# Reading a CheW surface through minibinder mutations

A tyrosine sits on one strand of the chemotaxis protein CheW from a Nitrospinota bacterium, offering both an aromatic ring and a hydroxyl to any partner. Around it lie hydrophobic strand residues and loops carrying positive charges. Our 66-residue minibinder meets this surface with a helix and a small sheet.

The target sequence, which may be one domain of the protein: MMKEYVIFSVGGAWYAFPILNIAFPIMSIGTGKAEKSVMQVQPLPRQGQFMKGLANVHGEICVVLSISAILGLDHGNDDFGVGEGIFFRHTNGYTYGFLLETVPDIISISTDDIEPVPHSLGEAGAHLLVGVYQRENGPLLGMLNPALLVDAARA

The starting binder: MEGYKFSVELEKDEDGDDVHVIQVEEPDGEIHTLNIIPASMGFSDKELEAKKKIVAMIYKEMVVDR

Computed backbone of the complex, before any changes:
């Protein structure tokens, strides 16, 4: 079965999110220094390393998370000023977002070609992958489940 | 939440435009802004109160009850 994924890099590694159940079209979200017309993430006091803050997306209050922190990557590439927000509705009733540094590519992947995460994969965050996909002419993709990322961030 | 007070205040941003600010006053008296909503979005007082309650629930779950 062919399904569509957004693909992106974090910390030099490549990942994919499924797009079937995104809450909104992908949109630009500011993290403090963005222009006034861009929706903004408001940080919370003592929010911890996994959270970037709250955003008001078309009147809905959403929780924005740090994908690099959740994956256990050293941050520094979390501070890009404006990110491309991808949002997912969680079964706990909240909508959660992740910010991508650049506009992601969208590709179609046969789910039959997604393989189990190999034991030898030593990448940070490997326990959060639901599979891997080897592109014919590109780096390996770590296949993510947004709900697992949210669960990991709920410390 | 005992000792925590949540409010929605009408304020001016850096450009002089009206914004609704959802705030928390912590038990120690410190006040923090949790969300900023442009007044131009036109939300009613009832809608703003509902947003404040959602923000308060998130703050409790993600910050206070960690």
């Amino acid at each position: 079965m062919m399904k569509e994924y957004v693909i992106f890099s974090v910390g030099g590694a490549w990942y994919a999110f499924p797009i079937l159940n995104i809450a909104f079209p992908i949109m630009s979200i500011g993290t403090g220094k963005a222009e006034k017309s861009v929706m903004q993430v408001q940080p919370l006091p003592r929010q911890g390393q996994f959270m970037k803050g709250l955003a008001n997306v078309h009147g809905e209050i959403c929780v924005v998370l740090s994908i690099s922190a959740i994956l256990g990557l050293d941050h520094g590439n979390d501070d890009f000023g404006v990110g491309e927000g991808i949002f997912f509705r969680h079964t706990n009733g909240y909508t959660y977002g992740f910010l991508l540094e650049t506009v992601p590519d969208i590709i179609s992947i046969s789910t039959d070609d997604i393989e189990p995460v190999p034991h030898s994969l030593g990448e940070a965050g490997a326990h959060l992958l639901v599979g891997v996909y080897q592109r014919e002419n590109g780096p390996l993709l770590g296949m993510l489940n947004p709900a697992l990322l949210v669960d990991a961030a709920r410390a | 939440m005992e000792g925590y007070k949540f409010s929605v205040e009408l304020e001016k941003d850096e450009d002089g435009d009206d914004v609704h600010v959802i705030q928390v006053e912590e038990p120690d008296g410190e006040i923090h802004t949790l969300n900023i909503i442009p007044a131009s979005m036109g939300f009613s007082d009832k809608e703003l109160e509902a947003k404040k309650k959602i923000v308060a629930m998130i703050y409790k779950e993600m910050v206070v009850d960690r």

All structures and binding outcomes here are computed, not measured. Each trial mutates the reference, meaning the best design so far, and is compared with it.

## 1. E61Q

Glu61, on the binder's helix, rests against that tyrosine, target Tyr94, and hydrogen bonds to it. The E61Q variant is predicted to bind less strongly, so the starting design remains the reference.

Gln61 only grazes target Tyr94 and Arg154. Glutamine has the same reach as glutamate but no charge, which suggests that a carboxylate matters beside this hydroxyl and arginine.

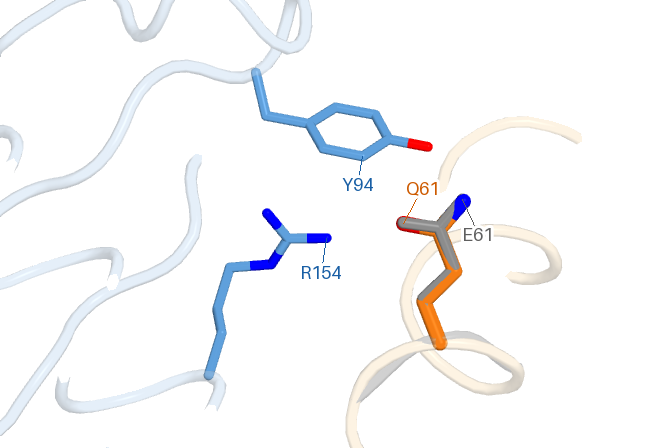
E61Q beside target Tyr94 and Arg154, with the old side chain in gray, the new one in orange and target residues in blue. The close-ups each come from a single predicted structure, whose polar contacts are dashed; the text follows the consensus of the predictions, so the two can differ.

## 2. E26D+V63Q

Binder Glu26, on the second strand, forms a salt bridge with target Arg46, while binder Val63, on the helix, lies against target Leu44 and Arg46. The computed verdict on E26D+V63Q is strongly detrimental, and both mutations are dropped.

The variant has no reliable modelled placement. A shorter acid might fall short of the arginine, and a polar amide might suit the leucine poorly, but this trial cannot separate the two.

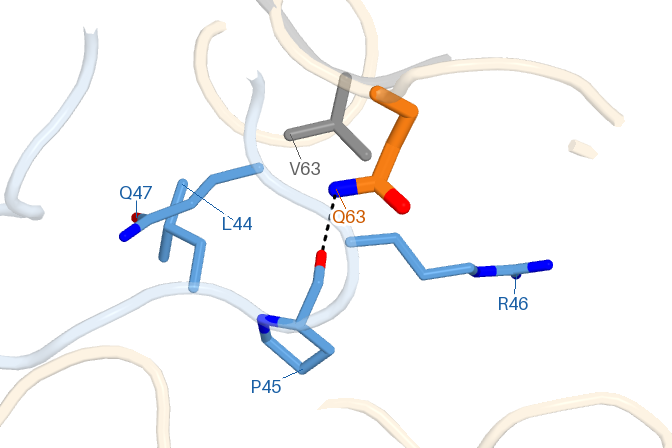
V63Q near target Leu44, Pro45, Arg46 and Gln47.

## 3. I58N

Ile58 projects from the binder's helix onto target Leu54, Val63 and Tyr94. Given I58N, the binder is expected to bind far worse, so isoleucine stays.

The position of Asn58 is too uncertain to read contacts from. The likely problem is burying an amide on a largely hydrophobic patch, where it gives up water and finds few replacement partners.

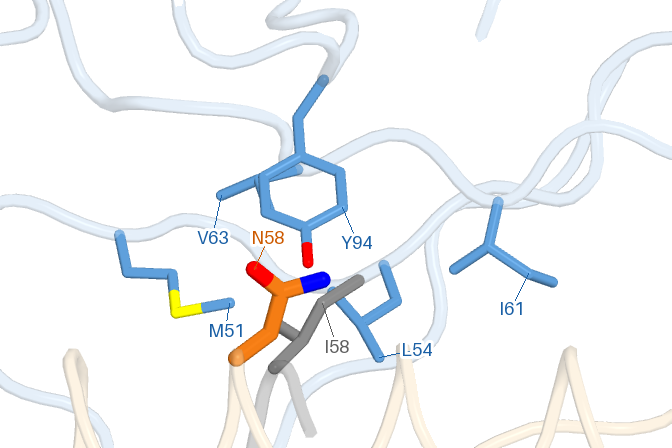
I58N among target Met51, Leu54, Ile61, Val63 and Tyr94.

## 4. I58T+Y59F

This trial changes binder Ile58, on that same patch, along with its neighbor Tyr59, which leans on target Pro45 and hydrogen bonds to Arg46. Against the reference, I58T+Y59F is predicted to be the weaker binder and is set aside.

No dependable pose emerges. Threonine trims hydrophobic bulk and phenylalanine removes a hydroxyl, but this result alone assigns blame to neither.

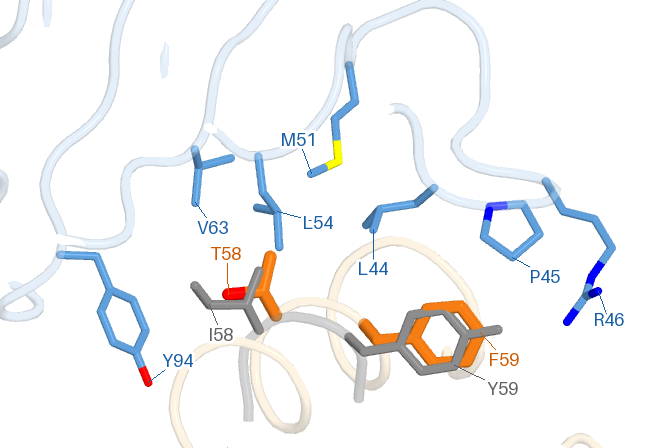
I58T+Y59F with target Leu44, Pro45, Arg46, Leu54, Val63 and Tyr94 among the surrounding residues.

## 5. I58T

Now binder Ile58 changes alone, at its seat on target Leu54, Val63 and Tyr94. The predicted grip of the I58T variant loosens sharply, and the reference is unchanged.

Threonine branches like isoleucine but is smaller and polar, so branching alone is apparently not enough. The previous double mutant fares less badly, hinting that Y59F softens the loss, though neither variant has a pose firm enough to explain why.

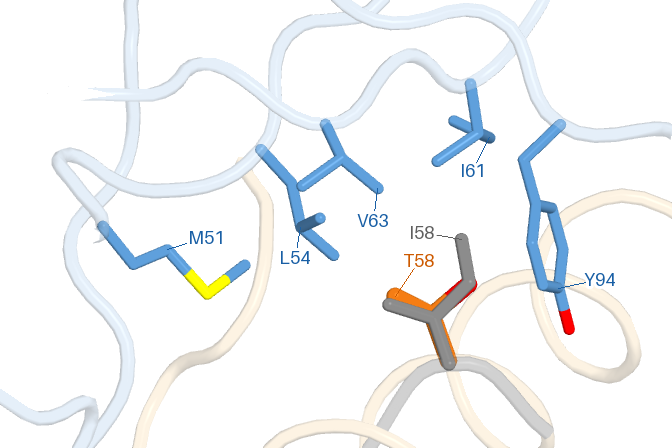
I58T facing target Met51, Leu54, Ile61, Val63 and Tyr94.

## 6. M62F

Met62, one helical turn further along the binder, contacts target Met51. The M62F variant is predicted to bind more strongly and becomes the reference.

Phe62 keeps Met51 and also reaches target Val63, Tyr96 and Arg154, although binder Leu34 loses touch with target Pro45. The broad, rigid ring seems to cover surface that methionine leaves unused.

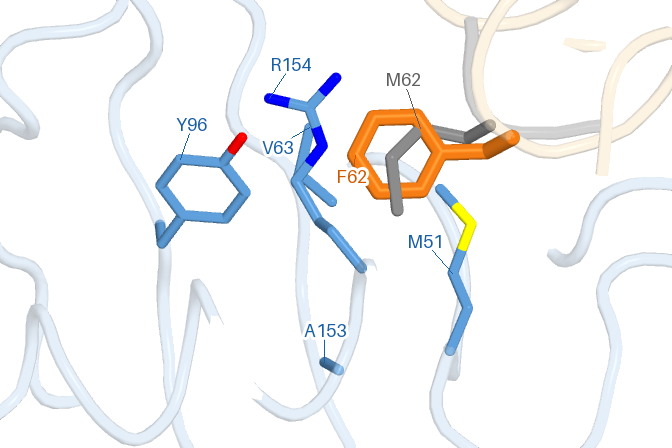
M62F among target Met51, Val63, Tyr96, Ala153 and Arg154.

## 7. K51S

Lys51, earlier in the binder's helix, lies against target Gly59 and hydrogen bonds to its backbone. The computed verdict on K51S is inconsequential, and lysine is retained.

Ser51 merely brushes target Asn56 and Ile61. Elsewhere, binder Leu34 regains target Pro45, while binder Tyr59 loses its hydrogen bond to target Arg46. The bond to Gly59 appears dispensable here, perhaps because water competes for it.

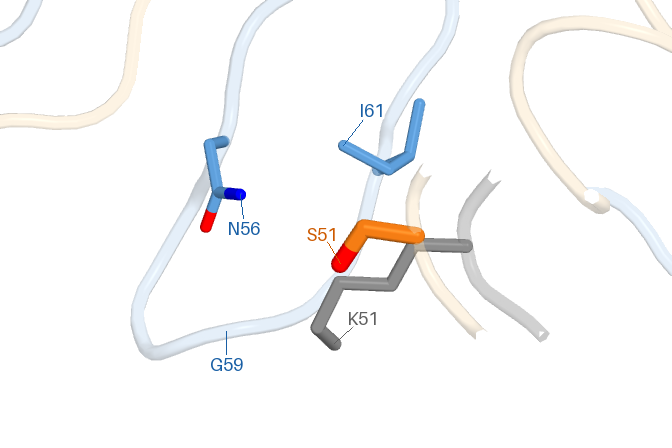
K51S near target Asn56, Gly59 and Ile61.

## 8. N35D

Asn35, on the binder's third strand, makes only glancing contact with target Gln42, Leu54, Ala55, Asn56 and Ile61. With N35D, the binder is expected to bind worse, so the mutation is discarded.

Asp35 still skims Gln42, Asn56 and Ile61 but draws away from Leu54 and Ala55. None of these residues is positively charged, so the acid plausibly pays for shedding water with little in return.

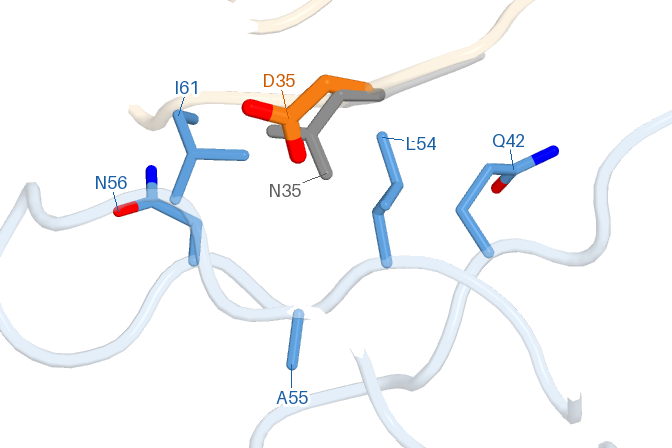
N35D beside target Gln42, Leu54, Ala55, Asn56 and Ile61.

## 9. H32L+I58W

Binder His32, on the third strand, rests on target Pro45, and binder Ile58 sits on target Leu54, Val63 and Tyr94. H32L+I58W is expected to be a weaker binder than the reference, and neither mutation is kept.

Leu32 still meets Pro45, while Trp58 keeps isoleucine's partners and adds target Tyr96 and Arg154. Binder Asn35 and the Ile36 backbone gain hydrogen bonds to target Gln42. However, binder Tyr59 loses target Pro45 and Arg46, and binder Met41 leaves target His58. The bulky indole may be shifting the binder, though H32L could also be responsible.

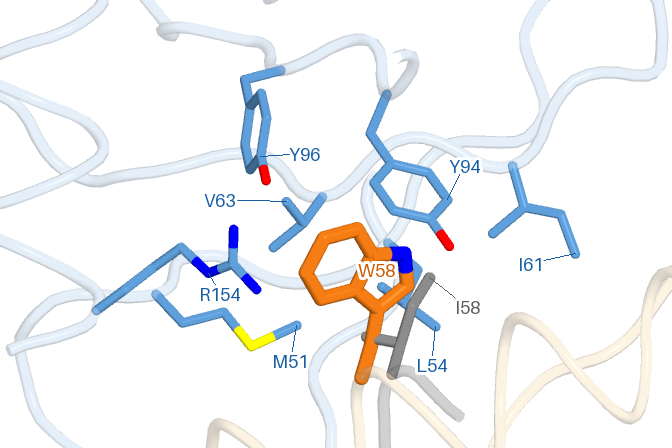
I58W surrounded by target residues including Leu54, Val63, Tyr94, Tyr96 and Arg154.

## 10. N35F

We return to binder Asn35, hovering over the target strand that carries Leu54, Ala55 and Asn56. The modelled grip of the N35F variant tightens, making it the new reference.

Phe35 settles onto all of those residues and onto target Ile61. The binder's Ile36 backbone gains a hydrogen bond to target Asn56, and binder Leu34 and Met41 pick up target Pro45 and Gly59, respectively. Together with N35D, this suggests a spot that favors a large nonpolar surface over a small polar group.

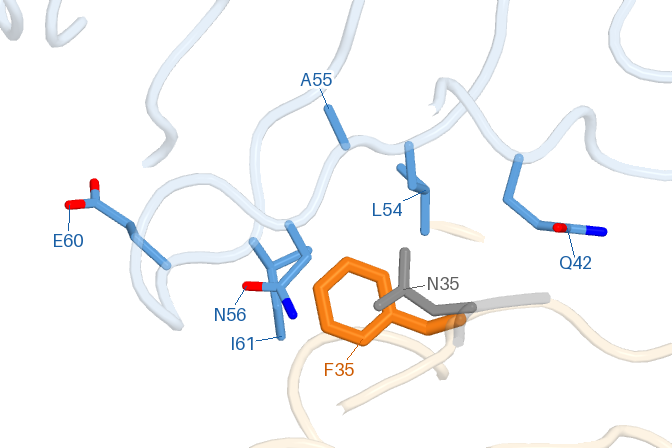
N35F with target Gln42, Leu54, Ala55, Asn56, Glu60 and Ile61.

## 11. K46A

Lys46, in the binder's helix, has no lasting contact with the target. The K46A variant is predicted to bind less strongly, so lysine stays.

Ala46 makes no lasting contact either, and local contacts do not explain the result. Further off, binder Thr33 loses its backbone hydrogen bond to target Gln42, the binder's Ile36 backbone switches from Asn56 to Gln42, and binder Met41 leaves target His58. The effect may be indirect, through the binder's shape or charge.

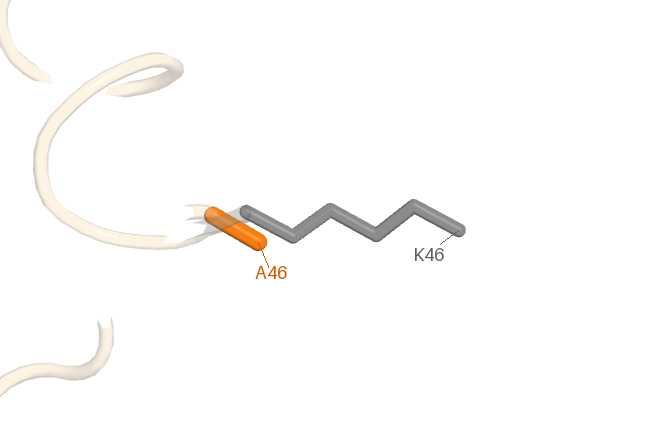
K46A, with no target residue near enough to be drawn.

## 12. I54T

Binder Ile54, on the helix, lies against target Ile61. The computed verdict on I54T is beneficial, and this variant takes over as the reference.

Thr54 touches the same Ile61, so the contacts offer no clear explanation. The position may be partly exposed to water, where a polar group is more comfortable than it is at binder position 58.

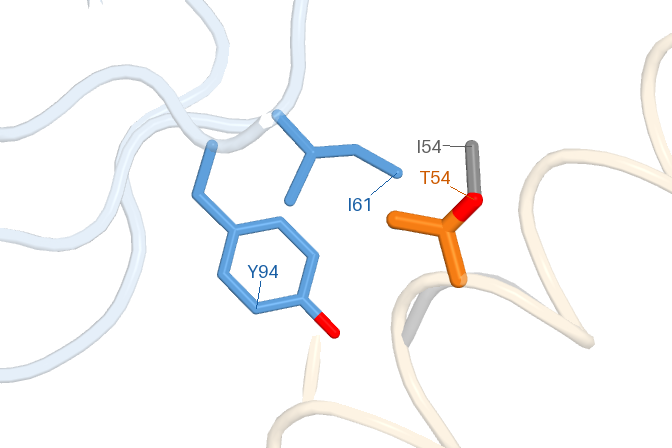
I54T near target Ile61 and Tyr94.

## 13. K51Q

In the current reference, binder Lys51 hydrogen bonds to the backbone of target Gly59 and lies along target Ile61. Given K51Q, the binder is expected to bind worse, and the reference stands.

Gln51 preserves both interactions and adds a hydrogen bond to target Asn56. Meanwhile, the binder's Ile36 backbone moves from Asn56 to Gln42, and binder Thr33 and Met41 lose target Gln42 and His58, respectively. Serine was tolerated in an earlier background, so lost charge alone is an unconvincing explanation. Glutamine may instead compete with the binder's strand for Asn56.

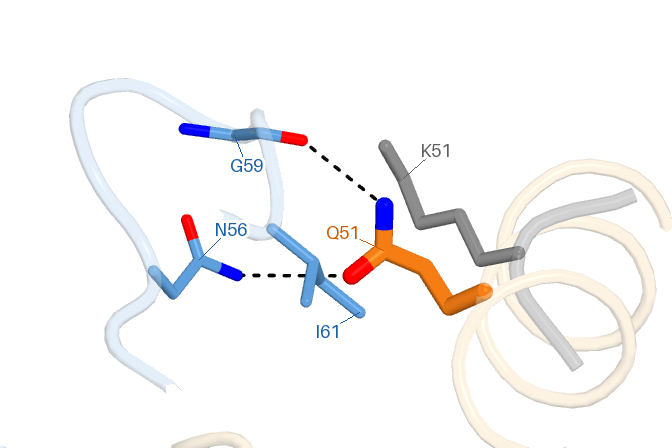
K51Q beside target Asn56, Gly59 and Ile61.

## 14. E61N

Binder Glu61 now forms a salt bridge with target Arg154, besides touching and hydrogen bonding to Tyr94. The E61N variant is predicted to be a far weaker binder than the reference and is rejected.

Asn61 hardly reaches either partner, and binder Phe62 slips off target Val63. Both neutral amides tried here fare worse than glutamate, pointing to a need for charge. Asparagine's shorter reach may add to the cost.

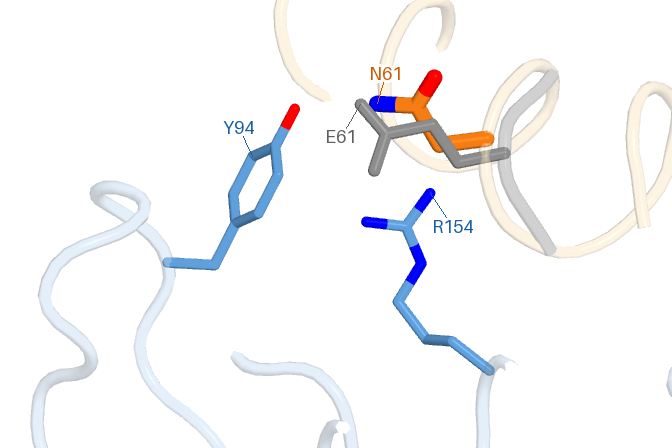
E61N near target Tyr94 and Arg154.

## 15. T54K+F62W

Binder Thr54 touches target Ile61, while binder Phe62 covers target Met51, Val63, Tyr96 and Arg154. The predicted grip of T54K+F62W tightens, and both mutations enter the reference.

Lys54 spans target Ile61 and Tyr94. Trp62 keeps Met51, Val63 and Arg154, and trades Tyr96 for Leu65 and Ala153. Binder Arg66 moves its hydrogen bond from the backbone of target Arg46 to that of Ala153. Binder Glu61 loses its hydrogen bond to target Tyr94, and binder Leu34 leaves Pro45. Lysine's long chain and the wider indole could each improve packing, but neither is tested alone.

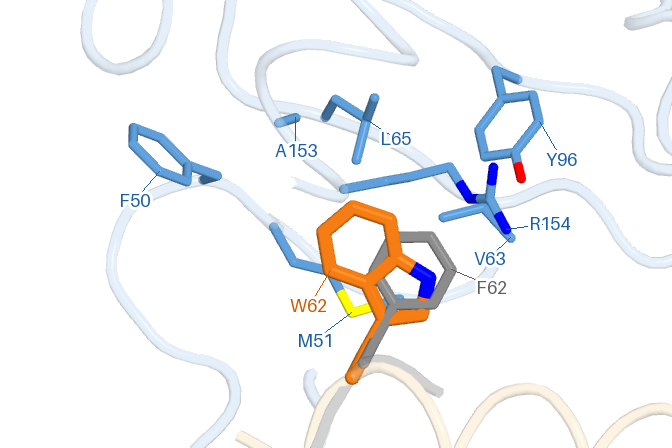
F62W among target residues including Met51, Val63, Leu65, Ala153 and Arg154.

## 16. D17G

Asp17, on the binder's second strand, forms a salt bridge with target Lys36. The D17G variant is predicted to bind about as strongly, and the reference keeps aspartate.

Gly17 has no persistent target contact. Binder Asp15 also pairs with Lys36 in the reference, which may make this salt bridge redundant.

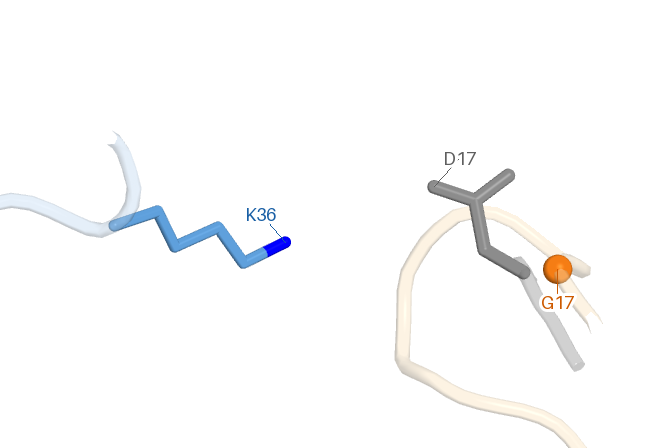
D17G beside target Lys36.

## What this target wants

The best design is the one from trial 15, carrying N35F+I54K+M62W relative to the start. It is predicted to bind far better than the starting design, with a confidently modelled interface.

Its sequence: MEGYKFSVELEKDEDGDDVHVIQVEEPDGEIHTLFIIPASMGFSDKELEAKKKKVAMIYKEWVVDR

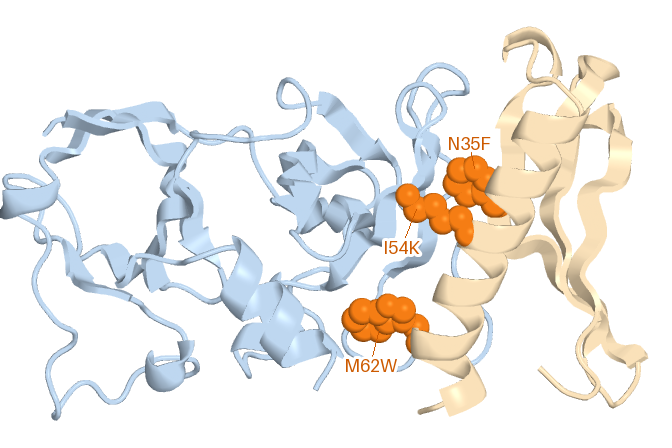
The final complex, with the target in pale blue, the binder in pale orange and side chains that differ from the start as orange spheres.

The predictions favor a hydrophobic center. Binder position 58 does best with isoleucine on target Leu54, Val63 and Tyr94. Position 35 suits phenylalanine over target Leu54, Ala55, Asn56 and Ile61. Position 62 favors an aromatic ring against target Met51, Val63 and Arg154, either phenylalanine or, alongside Lys54, tryptophan.

Around that center, the predictions favor glutamate at binder position 61, facing target Arg154, and accept threonine or lysine at 54. Binder Glu26, Tyr59 and Val63 hold the target's loop from Leu44 to Arg46, though their individual contributions remain unresolved. Binder Asp17 looks expendable.

The computed results argue against small polar residues at binder position 58, neutral amides at 61, aspartate at 35, glutamine at 51 and alanine at 46. They also discourage the E26D+V63Q and H32L+I58W pairs. A mutation that adds contacts of its own can still lower predicted binding, so check what the rest of the interface gives up.